# A minibinder against ribosomal protein L24

The target is 50S ribosomal protein L24 from Proteiniclasticum sp. QWL-01.

Target sequence: MHVRKNDKVVVISGNDKGVKSEILEAHPKKGTVLVKDVNIVTKHLKASKNAMKSEIVKMEAPINSSKVMLWCETCKKGVRPSYRFREDGAKVRYCKACDSEL

Starting binder: GEEEEEEDFYEFVNFILRRTAYRLFDRIVEEYGASEKVKRKVRRRLEREIAKSEKYLRENTSPKTSEEETFEIEFDLLEKIRDAMIEVIEEALQ

Computed backbone of the complex, before any changes:
């Protein structure tokens, strides 16, 4: 999966196309992510004796990770990461256009 | 492996539950104008109910449980969590 928790991303398809936000949580095995304020679903919690009226709950529902790209702040666009090794041997993600680490 | 997949699943569903429960907490304490003392009591009860709910999810769902069924279980748990928080607030107002 090209994204992970806390990445800055942009939505590239669907009703939320163009929205810039962050990854709240990822599910690598299903290939889905939760993106803050993206794919919001609304659900009603039933009234009860303690809660005399129904409550409305809004939450992010998962979207396929293919619907997001990493946001490169320097280039001001969504990018797919490229990979390289630093001098210390660590594998890092970077933007091929501007050479920034992502 | 299969154990790693199970933990990834529960990390994901527990995140959804906890995030939503705390959004409810914020709305409820604001709606009732709860003092800081009452907020602390509600938060303690909330954490107990979240722990019970996480245990329930682990016992009643798996990575093979459909997304629709999992969300229905989570919403049922959220109804109970909401009721528990309101109970604490109403007791504190008496």
């Amino acid at each position: 999966m090209h994204v992970r928790k806390n990445d800055k991303v942009v939505v590239i398809s669907g009703n939320d196309k163009g929205v810039k936000s962050e990854i709240l949580e990822a599910h690598p095995k299903k290939g889905t992510v939760l993106v803050k304020d993206v794919n919001i679903v609304t659900k009603h919690l039933k009234a009860s004796k303690n809660a005399m009226k129904s409550e409305i709950v809004k939450m992010e529902a998962p979207i396929n990770s293919s619907k997001v790209m990493l946001w490169c702040e320097t280039c001001k666009k969504g990018v797919r990461p490229s990979y390289r090794f630093r001098e210390d041997g660590a594998k890092v993600r970077y933007c091929k256009a501007c050479d920034s680490e992502l | 492996g299969e154990e790693e997949e199970e933990e990834d699943f529960y990390e994901f569903v527990n995140f959804i539950l906890r995030r939503t429960a705390y959004r409810l907490f914020d709305r409820i304490v604001e709606e009732y104008g709860a003092s800081e003392k009452v907020k602390r009591k509600v938060r303690r009860r909330l954490e107990r109910e979240i722990a019970k709910s996480e245990k329930y999810l682990r016992e009643n769902t798996s990575p093979k449980t459909s997304e629709e069924e999992t969300f229905e279980i989570e919403f049922d748990l959220l109804e109970k969590i909401r009721d528990a928080m309101i109970e604490v607030i109403e007791e504190a107002l008496q």

All the structures and binding effects described here are predicted by computation, and none is measured in a laboratory.

## Helix 1 and the strands around target Leu34

Trial 1 makes two swaps in the binder's first helix, F12Y and F15D, and predicted binding is sharply reduced. In the starting design, binder Phe12 lies across target Glu25, Ala26, His27, Leu34 and Pro62, while binder Phe15 covers target Leu24, Glu25 and Leu34. The variant cannot be placed reliably, so there are no new contacts to inspect. An aspartate between leucines and beside a glutamate seems the likelier problem, but the tyrosine hydroxyl could also be costly.

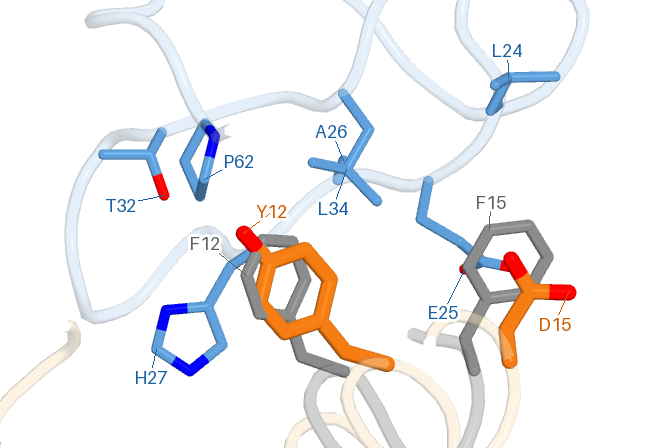
F12Y and F15D, with old side chains in gray, new ones in orange, and target Leu24, Glu25, Ala26, His27, Thr32, Leu34 and Pro62 in blue. Only one of the repeated predictions is pictured each time, with dashes for its possible hydrogen bonds; the description keeps to bonds found in a majority of the models.

Trial 2 tries E5R, which leaves predicted binding essentially unchanged. Binder Glu5 rests against target Lys29, and the arginine does the same, although it brings a positive charge near the lysine. Tolerance of a charge reversal suggests a peripheral contact where water screens the repulsion.

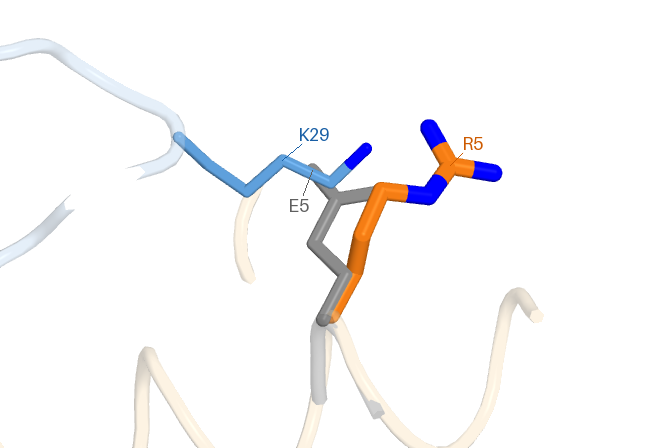
E5R beside target Lys29.

In trial 3, E5L and F71N give much lower predicted affinity. Binder Glu5 had touched target Lys29, and binder Phe71, in helix 3, had leaned on target Pro62. No convincing complex emerges for the variant. Since position 5 accepts arginine, I suspect the replacement of a large nonpolar ring with a small amide, though neither swap is tested alone.

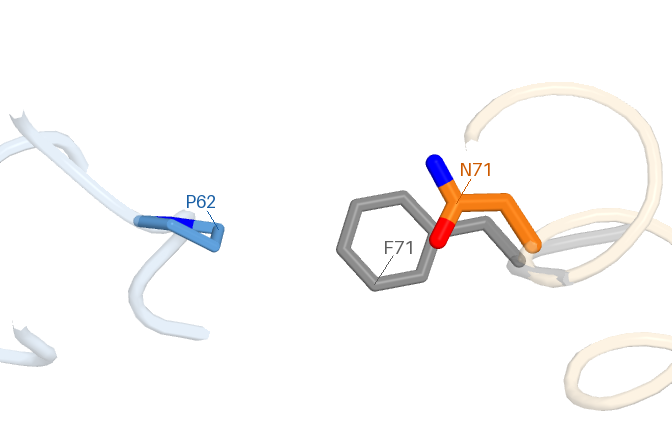
F71N near target Pro62, with the variant laid onto the earlier design's pose.

Trial 4 combines E5R, F15Y and L78Q, and predicted binding is reduced. Each new side chain keeps its predecessor's neighbors on the target: Lys29 for position 5, Leu24, Glu25 and Leu34 for position 15, and Leu45 for position 78. The contacts therefore do not explain the loss. E5R is neutral alone, so the cost plausibly comes from placing a hydroxyl or an amide against the target's leucines.

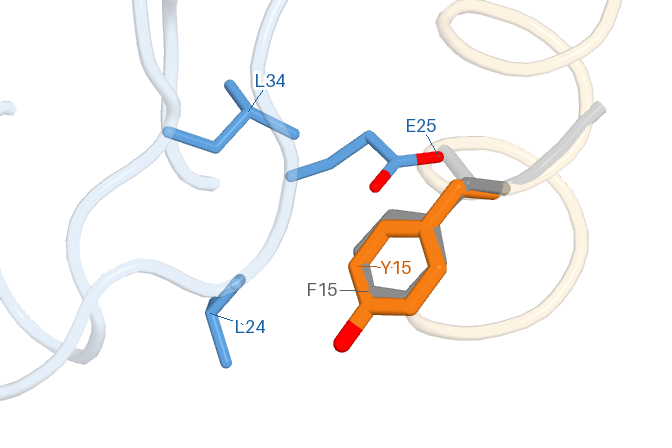
F15Y against target Leu24, Glu25 and Leu34.

## The Lys29 loop and the Glu55 to Glu60 strand of the target

Trial 5 tests R27Q, with no appreciable change in predicted affinity. Binder Arg27 donates a hydrogen bond to the backbone of target Ile56, whereas glutamine only grazes target Glu55 and Ile56. Meanwhile binder Leu24 gains contact with target Glu55, and binder Phe71 with target Ala61. Either these compensate or the hydrogen bond is worth little. The starting design remains the running best.

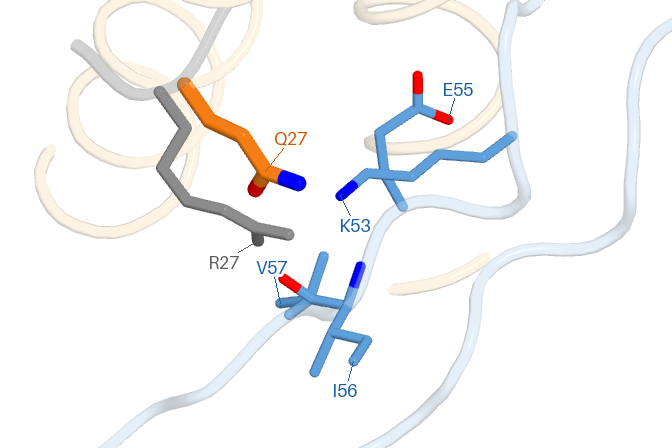
R27Q near target Lys53, Glu55, Ile56 and Val57.

With D8E and F71M in trial 6, predicted binding is improved. Binder Asp8 hardly reaches target Lys29. Glutamate, one methylene longer, lies along target His27, Pro28 and Lys29, and hydrogen bonds to both His27 and the backbone of Lys29. At binder position 71, the flexible methionine trades the ring's contact with target Pro62 for target Val41 and Met59, a suitably nonpolar pair. Both changes look useful, and this trial cannot divide the credit. The two are carried forward in the new running best.

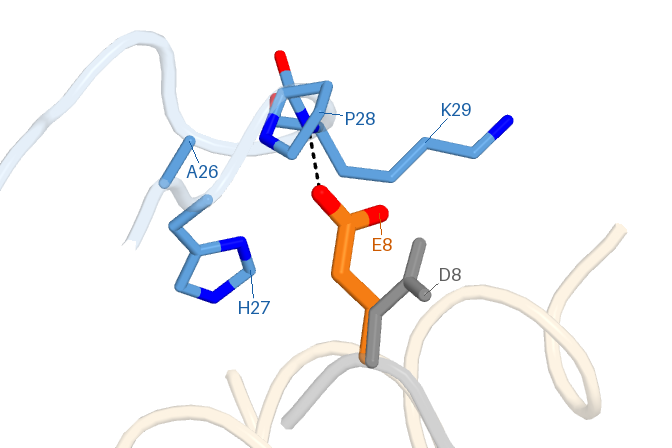
D8E beside target Ala26, His27, Pro28 and Lys29.

Trial 7 introduces E8Y, E79W and R82N, and predicted affinity falls steeply. Beyond the hydrogen bonds of binder Glu8, these swaps disturb a polar site on helix 3. There, binder Glu79 and Arg82 both hydrogen bond to the backbone of target Lys46, and Arg82 forms a salt bridge with target Glu55. The variant has no dependable pose. Disrupting polar anchors on both helices at once is a reasonable explanation, but their separate costs are unknown.

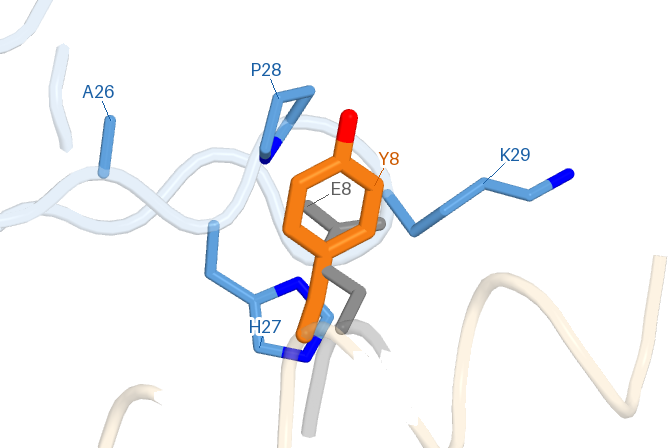
E8Y beside target Ala26, His27, Pro28 and Lys29.

Trial 8 makes F15V, F75N and L78A, and predicted binding is reduced. Binder Val15 keeps target Leu34 and picks up Pro62, but gives up target Leu24 and Glu25. Binder Phe75 had covered target Val41, Lys43 and Met59; the asparagine meets target Leu45 instead. Binder Ala78 also touches that leucine, which Leu78 only brushes in the running best. The whole binder shifts, and its Glu8 loses hold of target His27. All the new side chains are smaller, so the binder probably resettles to make up for the missing bulk.

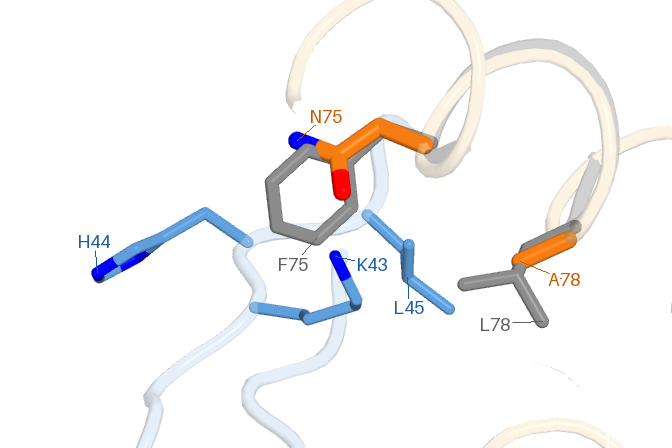
F75N and L78A near target Lys43, His44 and Leu45, with the old binder laid onto the new pose.

Trial 9 is the single swap I16Q, and predicted affinity is higher. Binder Ile16 sits against target Leu34 and Met59. Glutamine preserves those contacts and adds a hydrogen bond to the backbone of target Glu60. Its methylenes appear to do the isoleucine's job while its amide satisfies a main-chain group beside the nonpolar patch. The gain comes even though binder Arg23 and Arg27 lose their hydrogen bonds to the target backbone. Gln16 joins the running best.

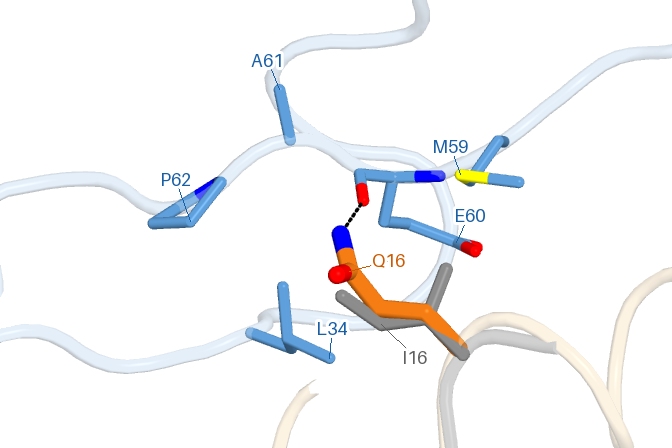
I16Q among target Leu34, Met59, Glu60, Ala61 and Pro62.

## The rim near target His27 and Glu55

In trial 10, F9Y and I28V leave predicted binding about where it was. Binder Phe9 skims target His27 and Lys30, and tyrosine skims only the histidine. Neither isoleucine nor valine at binder position 28 makes lasting contact with the target. Conservative swaps this far to the side seem to matter little.

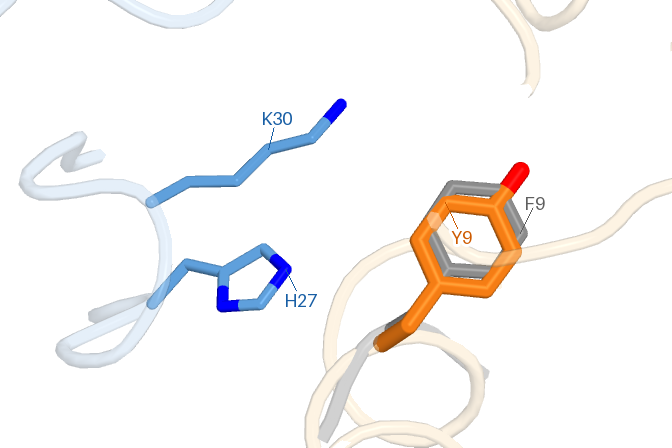
F9Y near target His27 and Lys30.

Trial 11 pairs E31R with Y56K, and predicted affinity is effectively unchanged. Binder Glu31 has a mixed environment, forming a salt bridge with target Lys53 while sitting near the like charge of target Glu55. Arginine pairs with Glu55 instead, but binder Arg82 loses its own bridge to that residue. This may amount to an exchange of partners with no net gain. Binder position 56, in helix 2, stays clear of the target.

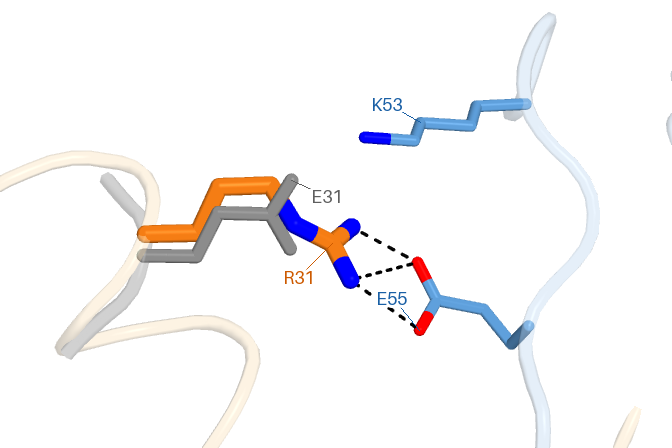
E31R near target Lys53 and Glu55.

Trial 12 brings together I28V, E31R and V38I, and predicted binding is again unchanged. Binder Arg31 lies against target Glu55 and pairs with it, this time without costing binder Arg82 its bridge. Binder positions 28 and 38 do not engage the target. Competition between the arginines therefore cannot be the whole story, and an ion pair at this rim may simply be worth little.

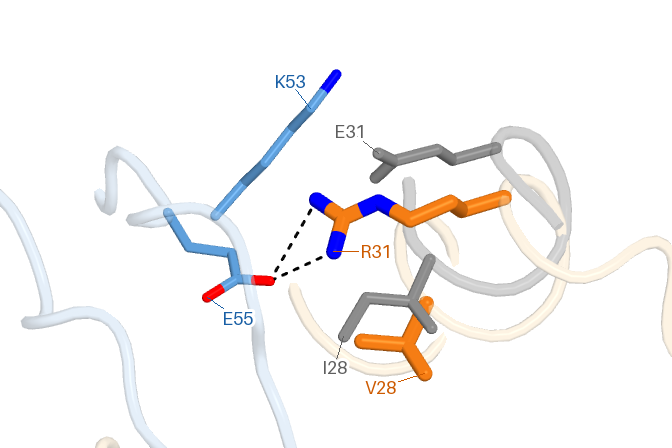
E31R and I28V, with target Lys53 and Glu55.

For E8D, E67T and T70A in trial 13, predicted affinity is lower. Shortening binder Glu8 removes its hydrogen bonds and leaves only glancing contact with target His27, Pro28 and Lys29. Binder Thr67 still touches target Pro62, as Glu67 did, and binder position 70 is off the interface. This fits the idea from trial 6 that position 8 needs reach, although the other swaps could contribute.

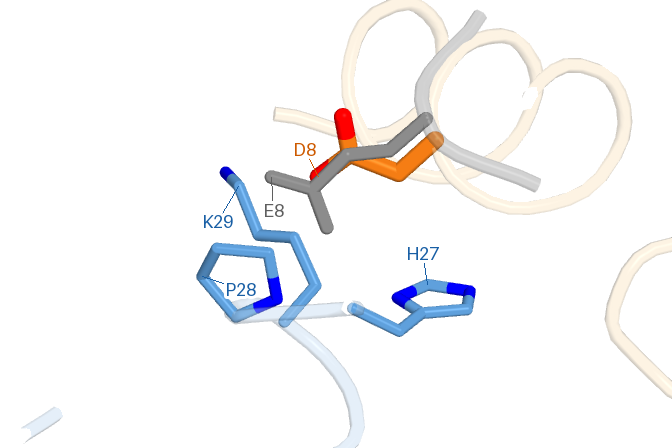
E8D beside target His27, Pro28 and Lys29.

Trial 14 tries E5D with R23V, and predicted binding is reduced. Binder Asp5 keeps the contact with target Lys29 and adds a salt bridge. Binder Val23, however, no longer reaches the target, so the bridge from Arg23 to target Glu60 disappears. Binder Phe12, Leu24 and Arg82 also lose some packing. Given how little charge matters at position 5 in trial 2, the missing arginine is the more likely cause.

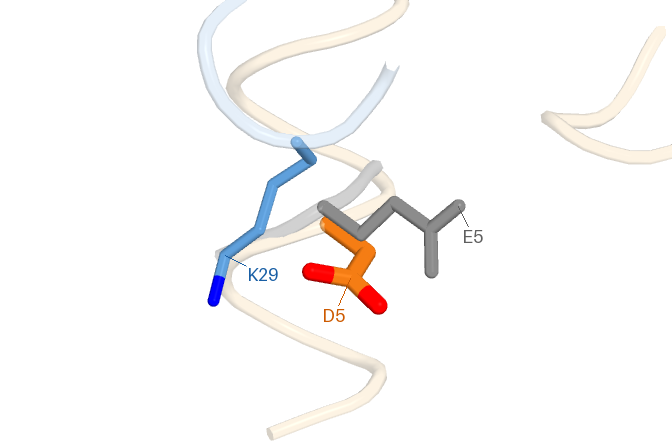
E5D beside target Lys29.

Trial 15 combines E31R, E74I and L93Q, and predicted binding is improved. Binder Arg31 once more exchanges the pairing with target Lys53 for one with target Glu55. Binder Ile74 touches target Met59, as Glu74 did, but now offers a nonpolar surface in place of a carboxylate. Binder position 93 makes no sustained contact either way. Elsewhere, binder Arg23 gains a bridge to target Asp37 and recovers its hydrogen bond to the backbone of target Lys58. Because E31R brings no gain in its earlier combinations, E74I is an attractive explanation, but it is not isolated. All three swaps enter the running best.

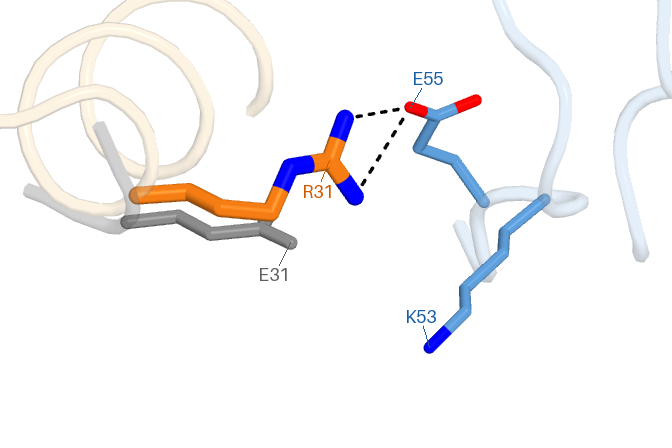
E31R with target Lys53 and Glu55.

## The target's Asn50 loop and the binder's aromatic side chains

Trial 16 makes K37R, E90K and E91K, with little effect on predicted affinity. Binder Glu90 only just reaches target Asn50, whereas lysine hydrogen bonds to its backbone. Binder positions 37 and 91 remain out of contact. A bond from a flexible lysine to a loop may scarcely repay the cost of ordering both and displacing water.

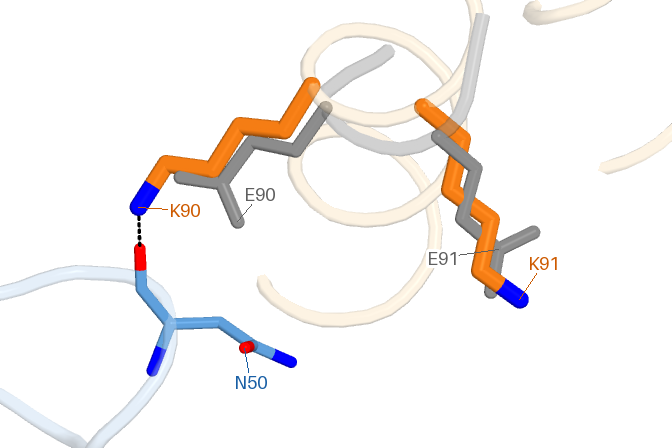
E90K and E91K near target Asn50.

With F12W alone in trial 17, predicted affinity is lower. Tryptophan retains the phenylalanine's contacts with target Glu25, Ala26, His27, Val33, Leu34 and Pro62, and extends to target Thr32. Binder Phe75 gains target Leu45, but binder Arg23 loses its bridge to target Asp37 and binder Ile86 comes away from target Asn50. I infer that the larger ring nudges the binder out of its best fit. Touching more of the target need not help.

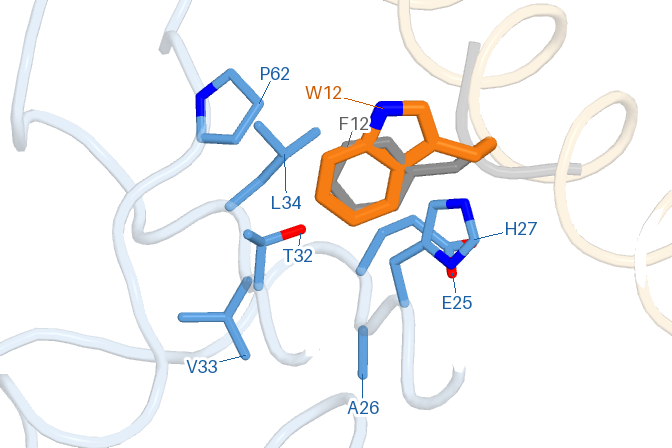
F12W against target Glu25, Ala26, His27, Thr32, Val33, Leu34 and Pro62.

Trial 18 introduces E8Y, F75H and I86L, and predicted binding is greatly reduced. Binder Tyr8 touches only target Pro28 and makes none of the glutamate's hydrogen bonds. Binder His75 bonds to the backbone of target His44 but abandons the surface that Phe75 covered, formed by target Val41, Lys43, Val57 and Met59. Binder Leu86 keeps the isoleucine's contacts with target Asn50 and Ala51. Binder Phe15 also loses target Leu34, and binder Met71 loses target Val41. The swaps at 8 and 75 probably do the damage, in unknown proportions.

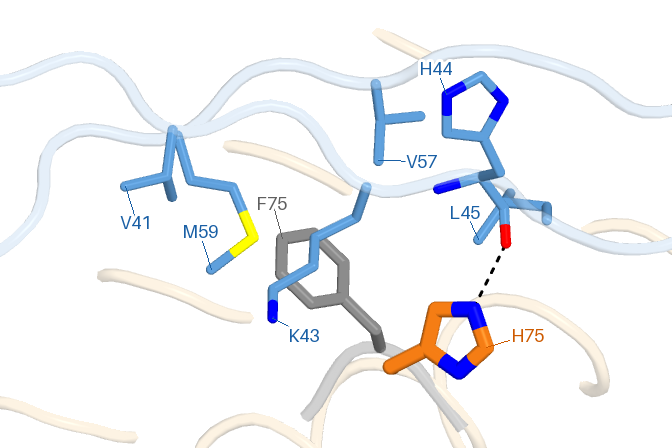
F75H among target Val41, Lys43, His44, Leu45, Val57 and Met59.

Trial 19 applies F9Y and I28V to the current running best, and predicted binding is unchanged. Either ring at binder position 9 makes only a marginal contact with target His27, and binder position 28 still has no stable partner on the target. Binder Leu24 picks up target Leu45 without evident benefit. Neither swap is kept.

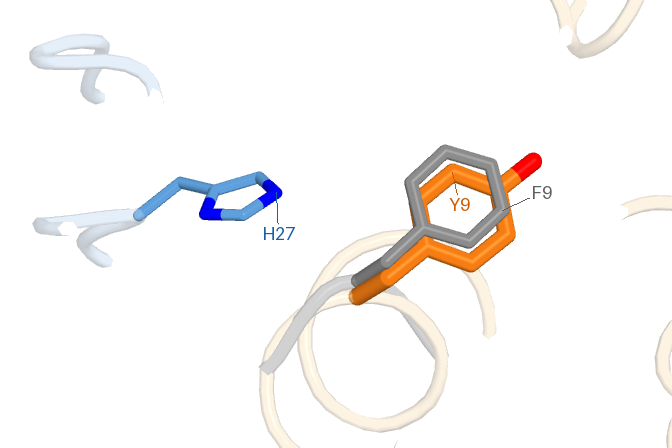
F9Y near target His27.

## What L24 wants from a binder

The best design overall comes from trial 15. It carries D8E, I16Q, E31R, F71M, E74I and L93Q, and has much higher predicted affinity than the start, with a confidently modelled interface.

Final binder: GEEEEEEEFYEFVNFQLRRTAYRLFDRIVERYGASEKVKRKVRRRLEREIAKSEKYLRENTSPKTSEEETMEIIFDLLEKIRDAMIEVIEEAQQ

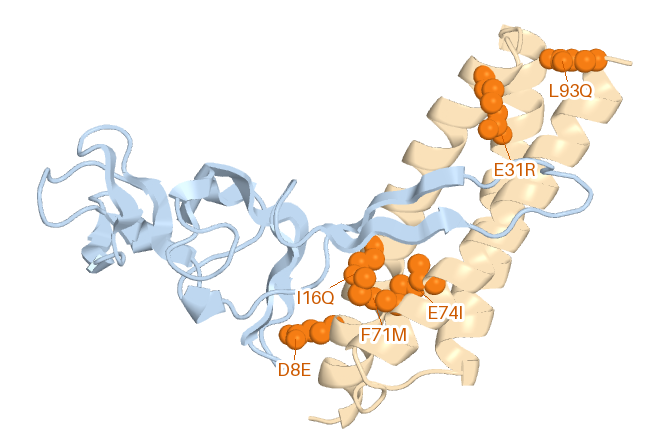
The whole final complex, with the target in pale blue, the binder in pale orange and side chains that differ from the start as orange spheres.

The predictions favor nonpolar cover from both helix 1 and helix 3. Binder Phe12 and Phe15 cover the strands around target Leu34, and phenylalanine is specifically preferred to tryptophan at 12. Binder Met71, Ile74 and Phe75 gather around target Met59, with Met71 and Phe75 also reaching target Val41, while binder Leu78 meets target Leu45.

Around these patches, the predictions favor polar side chains long enough to reach the target's backbone. Binder Gln16, which bonds to target Glu60, is the one gain traced to a single swap. Binder Glu8 reaches target His27 and Lys29, and binder Arg23 engages target Asp37, Lys58 and Glu60. Binder Glu79 and Arg82 hold the backbone of target Lys46, though they are only ever changed together. Binder Arg19, paired with target Glu60, and binder Asp83, bonded to target Ser48, go untested.

The predictions argue against small or polar replacements at binder positions 15, 71, 75 and 78, aspartate or tyrosine at 8, and valine at 23, with the caveat that this evidence comes from combined swaps. Binder positions 5, 9, 27, 28, 31 and 90 tolerate at least some change, and an extra salt bridge or hydrogen bond at the rim is not in itself expected to strengthen binding.